The target was a recombinase-like zinc beta ribbon protein from Micromonosporaceae.

Target sequence: MMVDYPDPAGYPLAALIHCADCRTPMTPAVRAATRVYRCTGACRNEIDALHAETLMWDRAAARQPQLARPRLPADRRREVFASLLTEVYARGPSSWLSLRASWIDRRRRAADPTPPPAG

Starting nanobody, numbered sequentially along the chain: QVQLQESGGGLVQAGGSLRLTCALSERIPSSYQMGWFRQPPGKEREFVASLFVAIGRTHYTDSVKGRFTISRDNAENTLYLQMNSLKTEDTAVYYCAAQKPYVDDSSEDAGYWGQGTQVTVSS

Predicted complex (target, then binder):
Amino acid sequence: MMVDYPDPAGYPLAALIHCADCRTPMTPAVRAATRVYRCTGACRNEIDALHAETLMWDRAAARQPQLARPRLPADRRREVFASLLTEVYARGPSSWLSLRASWIDRRRRAADPTPPPAG
Amino acid sequence: QVQLQESGGGLVQAGGSLRLTCALSERIPSSYQMGWFRQPPGKEREFVASLFVAIGRTHYTDSVKGRFTISRDNAENTLYLQMNSLKTEDTAVYYCAAQKPYVDDSSEDAGYWGQGTQVTVSS
């Protein structure tokens, strides 16, 4: 049943964010009307989705300043994250969050949508 | 390097109020999380309250909800903890903390802690 999972398109870090303690994926979820990422491992930790997404977007914009201007919908932000990040590890709780990111090699990415000019 | 200094602690009777102040030595980006922790006598340091200014999110441990309020004055580089309806179990050394909640591959990803201020609530 897909009713238990909110649409991943509304979660820019879906498929990228992992629990640092359990080293397992964290999945989209909702707690008390708040979007969260929930650990799929034993700790079952939940972290505030907007908090984590805002922090990671600030880091992405620091690496590519053109990202700091536009407000992008969640689906587009997810695509940007997927092009820049290998994975993110999160340690909660939401009250004192810690994130660590692994970034794709800045010189060249396999998913670069603008290949070098060939003519 | 950010330095944090707490003040405003002291001795107060149960039911009273105190306001703790944390002065930061420099302005920090709104992407930092800031908070208060406390260490009761003979116990481990525990979370009290936090603030993530960029999205206006606050968190409180259950035992202080409705009694404590965390706030920030960005212009003055200060963080506050307003403590009302104090109880003897609130007796502790209170610590201010600030941390970038994300870590690069750089060697410096530290959180910053103050030295603490004593709060003693007498019956």

All structures and binding outcomes here came from prediction rather than measurement.

## Variant 1: P101->A

P101 in CDR3 packed against target L55 and formed a backbone hydrogen bond with target L99. The model rated the variant a better binder, and it became the template. Alanine kept both contacts, and binder Y102 gained one with target R100. Removing the proline ring may have let CDR3 settle against the target strand.

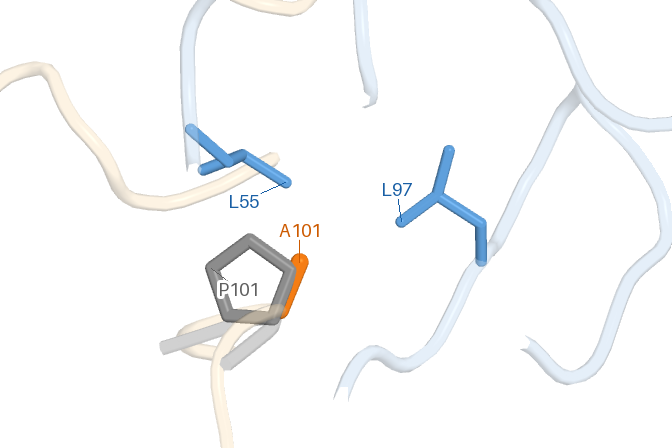
P101->A near target L55 and L97, with the old side chain gray, the new one orange and target residues blue. Each close-up shows one of several predicted models, with close polar atoms joined by dashes; the text follows the consensus of the predictions, so the two can differ.

## Variant 2: S50->N

S50 in CDR2 hydrogen-bonded to the backbone of target S95 and packed against target W96, both in a loop. The swap left a binder predicted to be weaker, and it was dropped. Asparagine kept these contacts and added packing on target S95, so no lost contact explained the result. The site may suit serine's smaller size.

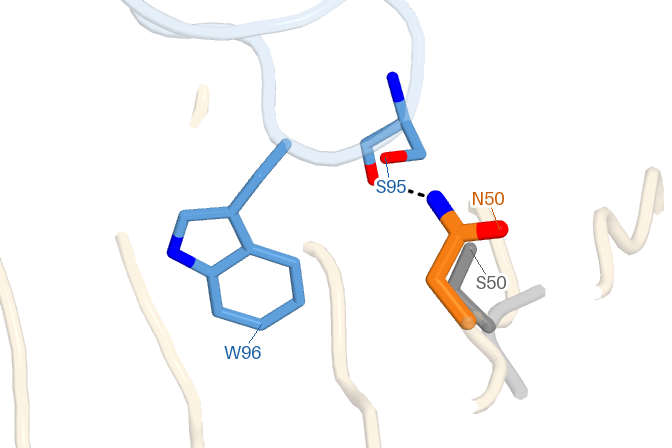
S50->N beside target S95 and W96.

## Variant 3: S31->G + Y102->E + S106->N

S31 in CDR1 grazed target L55 and D58. In CDR3, Y102 packed against target M56, R59, L99, R100 and A101 and hydrogen-bonded to target W103, while S106 made no steady contact. In silico, affinity declined, and the template stood. Glutamate formed a salt bridge with target R59 but lost target R100, A101 and W103. The other new residues touched little or nothing. Losing the broad aromatic contact may have outweighed the charge pair and added CDR3 backbone bonds.

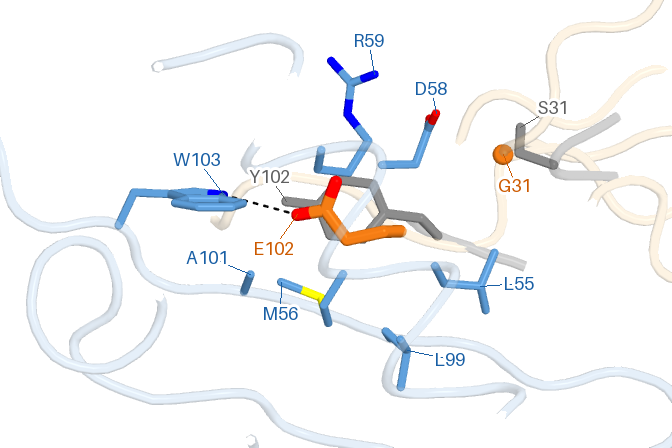
Y102->E and S31->G with target L55, M56, D58, R59, L99, A101 and W103.

## Variant 4: G35->L + S50->N + A101->G

G35 in CDR1 grazed target W96, S50 held target S95 and W96, and A101 contacted target L55 and L99. Predicted binding decreased sharply, and the swaps were discarded. Leucine packed on target W96, but binder N50 and A97 did not, and G101 lost target L55. The pose shifted, possibly because two larger side chains crowded the tryptophan.

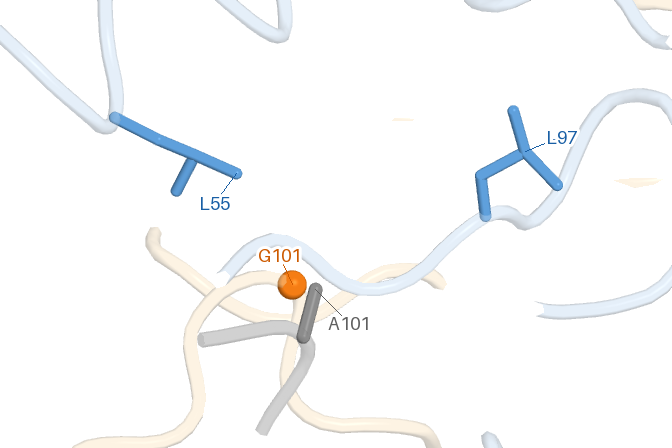
A101->G near target L55 and L97.

## Variant 5: S50->G

This swap removed the side chain contacting target S95 and W96. It was predicted to be strongly affinity-reducing and was not kept. Glycine made no steady contact, and binder F52 lost target T54 and L55. Since asparagine also fared worse, serine seemed to supply both the hydrogen bond and the right size.

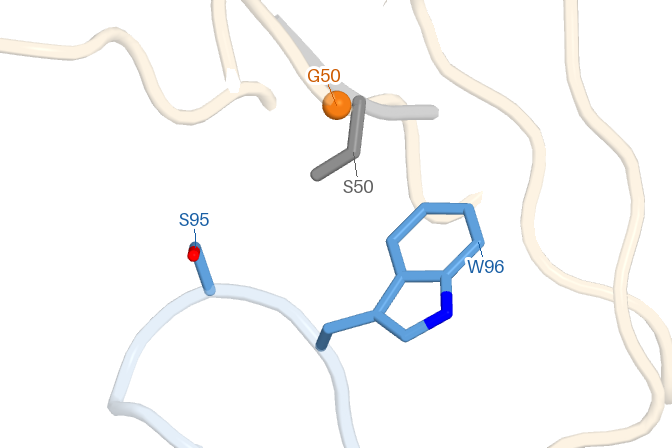
S50->G beside target S95 and W96.

## Variant 6: A54->S + V103->I + S107->E

A54 in CDR2 grazed target T54. In CDR3, V103 paired with the backbone of target L99, and S107 had no steady partner. The predicted outcome was a gain of affinity, and all three swaps entered the template. S54 hydrogen-bonded to target D58. I103 added packing on target R100 and a backbone bond to target A101, while E107 made a backbone-mediated bond with target R100. Binder F52 also gained contacts with target S95, W96 and L97. Firmer holds on both helix and strand plausibly contributed.

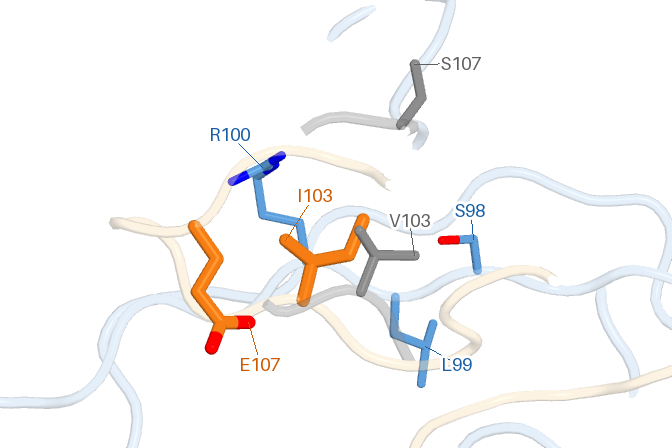
V103->I and S107->E along target S98, L99 and R100.

## Variant 7: G35->A + H59->N + K100->D

G35 lay at the edge of target W96, H59 in CDR2 packed on target H51 and S95, and K100 in CDR3 made a backbone-mediated bond with target S98. The model rated this a worse binder, so the template was retained. A35 packed on target W96, N59 lost target H51, and D100 traded its bond for a salt bridge with target R59. Binder S50 and F52 both lost target W96, suggesting that the new contacts came at the expense of the grip on that loop.

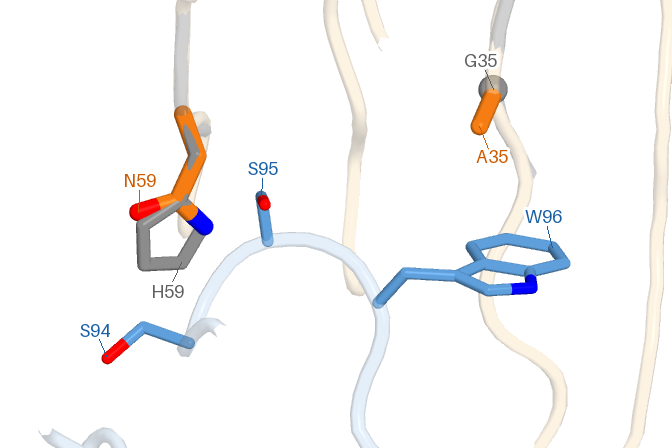
H59->N and G35->A near target S94, S95 and W96, with the old binder overlaid on the new pose.

## Variant 8: G35->V + A98->K + E108->D

G35 and CDR3 residue A98 grazed target W96, and E108 in CDR3 grazed target R100. The swaps left a much weaker predicted binder and were rejected. None of the new residues made a firm contact. Target W96 lost its packing with binder S50 and A97 and its hydrogen bond with binder Q99. Added bulk probably disturbed the tryptophan's pocket, although position 35 was never changed alone.

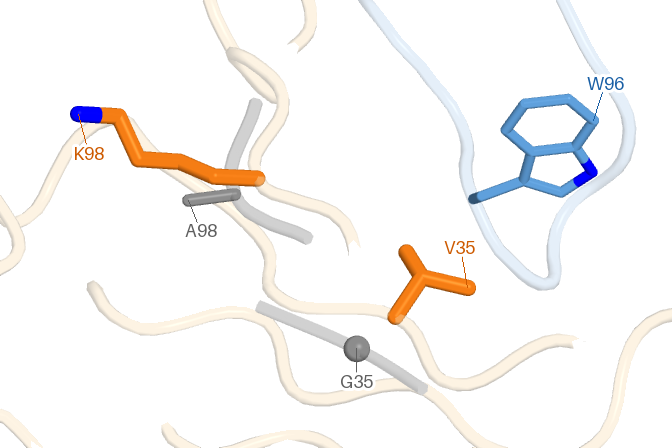
G35->V and A98->K around target W96.

## Variant 9: F52->Y + Y102->S

F52 in CDR2 packed on target H51, S95, W96 and L97, and Y102 contacted target M56, R59, A101 and W103. In silico, affinity was on par with the template, which stayed unchanged. Y52 packed on target H51 and L55 and hydrogen-bonded to the backbone of target L97, while S102 kept only target R59. Binder D104 gained packing on target W103, and binder D109 a salt bridge with target R100. Gains and losses may have cancelled.

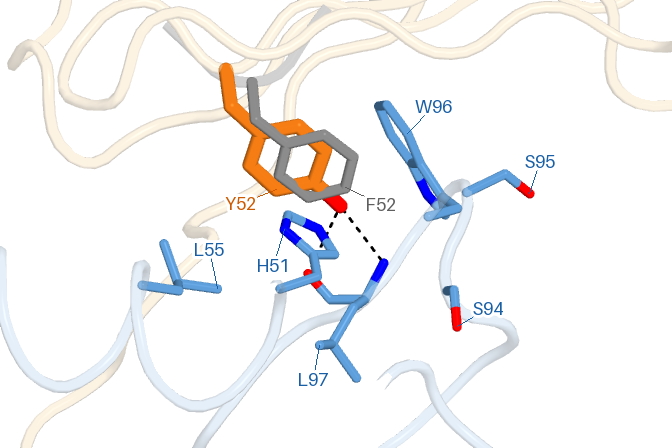
F52->Y with target H51, L55 and S94 through L97.

## Variant 10: I28->V + Q99->R

I28 in CDR1 had no steady contact, whereas Q99 in CDR3 packed on and hydrogen-bonded to target W96. Predicted binding increased, and both swaps were carried forward. V28 remained out of contact. R99 kept the packing but lost the hydrogen bond and approached the like-charged target R91. These contacts did not explain the gain.

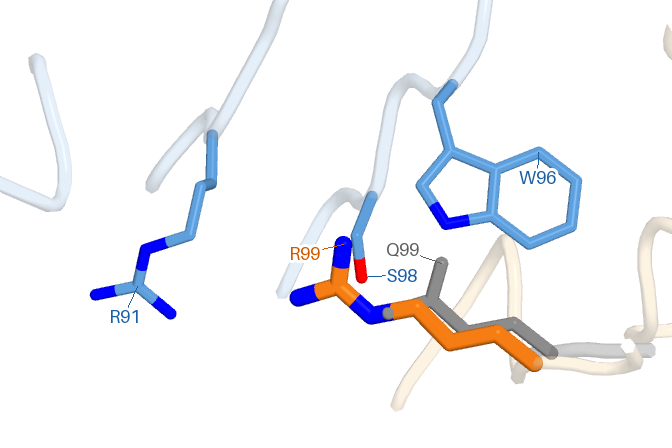
Q99->R with target R91, W96 and S98.

## Variant 11: F52->S + D104->L + D109->Y

F52 bridged target H51 and the loop around target W96. In CDR3, D104 formed a salt bridge with target R63 and hydrogen bonds with target R100 and W103, while D109 grazed target R91 and R100. The set was predicted to be affinity-reducing and was dropped. S52 kept only target H51, L104 kept only the backbone-mediated bond with target R100, and Y109 made no steady contact. Removing an aromatic ring and two acids facing an arginine-rich surface was the likely cost.

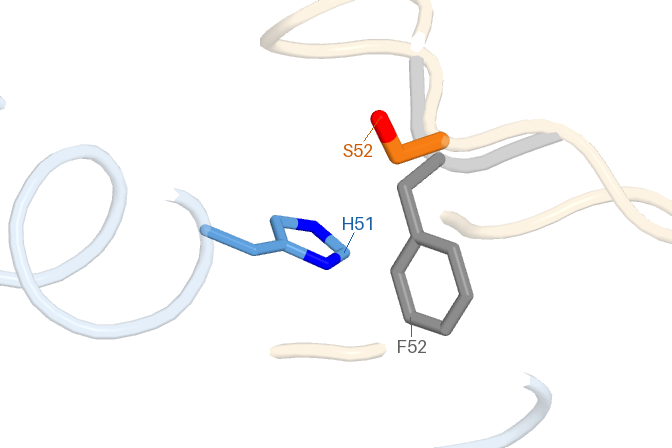
F52->S beside target H51, with the old binder overlaid on the new pose.

## Variant 12: S50->D + R57->Y + Y102->P

S50 held target S95 and W96, R57 in CDR2 packed on and hydrogen-bonded to target H51, and Y102 spanned target M56, R59, A101 and W103. The predicted outcome was a large loss of affinity, and the template stood. The binder could not be placed reliably, so its new contacts were unknown. A buried charge at position 50 or a proline within the strand-pairing segment could each have been disruptive.

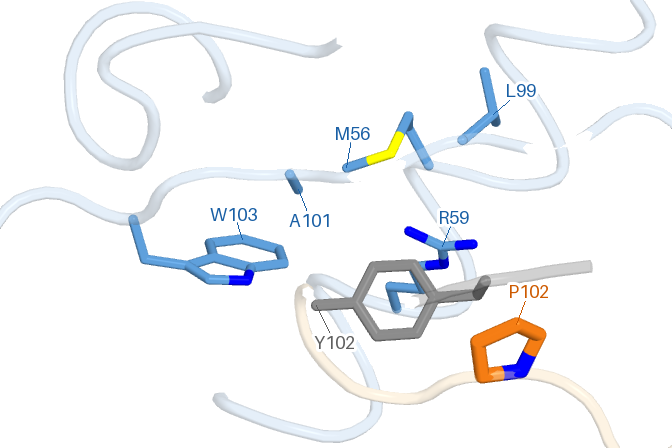
Y102->P with target M56, R59, L99, A101 and W103.

## Variant 13: S54->A + I103->A

S54 hydrogen-bonded to target D58, and I103 packed on target R100 while pairing with the backbone of target L99 and A101. The model rated the variant a worse binder, and it was not kept. The backbone pairing survived, but both side-chain contacts were lost, suggesting that at least one of them mattered.

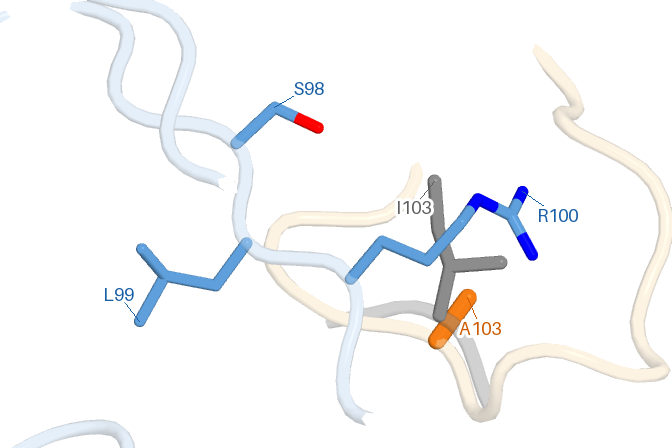
I103->A along target S98, L99 and R100.

## Variant 14: H59->R + I103->V + D109->Q

H59 packed on target H51 and S95, I103 lay along the target strand, and D109 grazed target R91 and R100. The swaps left a binder predicted to be weaker and were discarded. Binder R59 formed a salt bridge with target D48 and a hydrogen bond with target H51, V103 kept the strand contacts, and Q109 bonded to target S98. However, binder S54 and I55 lost target D58, and binder R57 lost its bond to target H51. The arginine may have unsettled CDR2 on the helix.

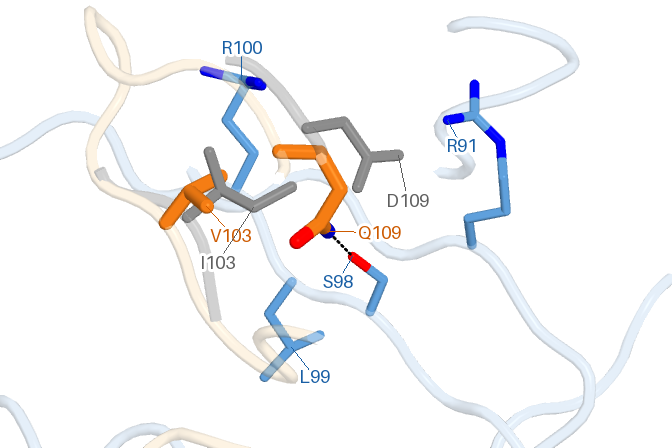
I103->V and D109->Q with target R91, S98, L99 and R100.

## Variant 15: Q33->A

Q33 in CDR1 packed on target W96 and hydrogen-bonded to the backbone of target L97. In silico, affinity improved over the template, and the swap was kept. Alanine retained the packing without the hydrogen bond. The contacts offered no clear reason, though a smaller neighbor may have given the tryptophan more room.

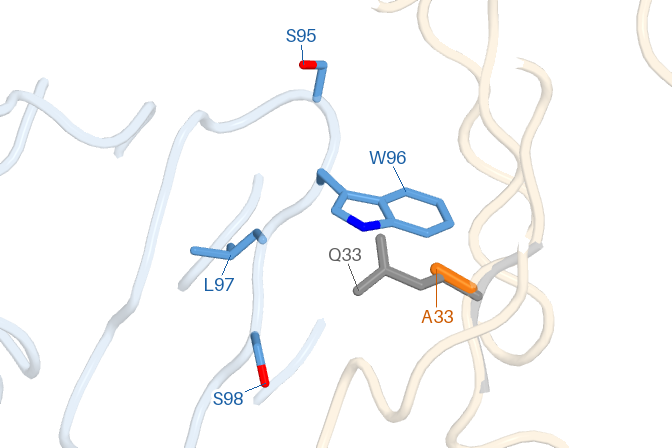
Q33->A beside target S95, W96, L97 and S98.

## Final design and target preferences

The best design carried I28->V + Q33->A + A54->S + Q99->R + P101->A + V103->I + S107->E. It was predicted to bind far better than the starting nanobody, with a confidently modelled interface.

Final sequence: QVQLQESGGGLVQAGGSLRLTCALSERVPSSYAMGWFRQPPGKEREFVASLFVSIGRTHYTDSVKGRFTISRDNAENTLYLQMNSLKTEDTAVYYCAARKAYIDDSEEDAGYWGQGTQVTVSS

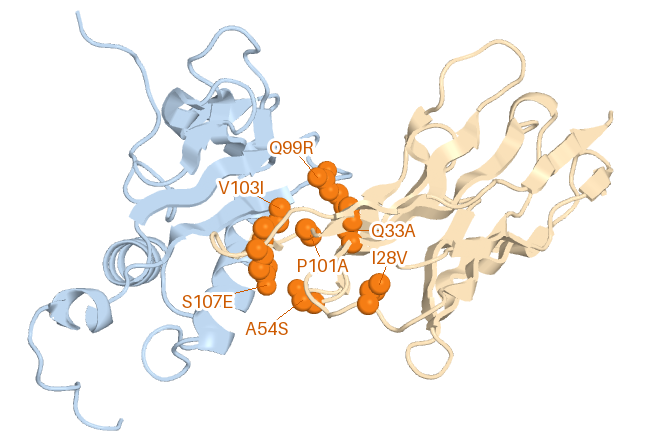
The final complex, with the target pale blue, the binder pale orange and side chains that differ from the start as orange spheres.

The predictions favored a snug pocket for target W96, lined by small binder residues (A33, S50, A97), aromatic F37 and F52, and R99. Single swaps supported alanine at binder position 33 and serine at 50, whose side chain bonded to the backbone of target S95.

Along target L99 to A101, the predictions favored backbone pairing with CDR3, with alanine rather than proline at binder position 101 and a branched hydrophobic residue at 103. On the target's helical face, the preferred designs placed binder H59 against target H51, the S54 hydroxyl at target D58, and acidic D104 at target R63. Binder Y102 covered a broad patch, although serine was tolerated there alongside F52->Y.

Changes to avoid, judged mostly from combined swaps, were added bulk at binder position 35, loss of the aromatic ring at 52, and replacement of S50. New salt bridges did not rescue predicted binding when established contacts were lost.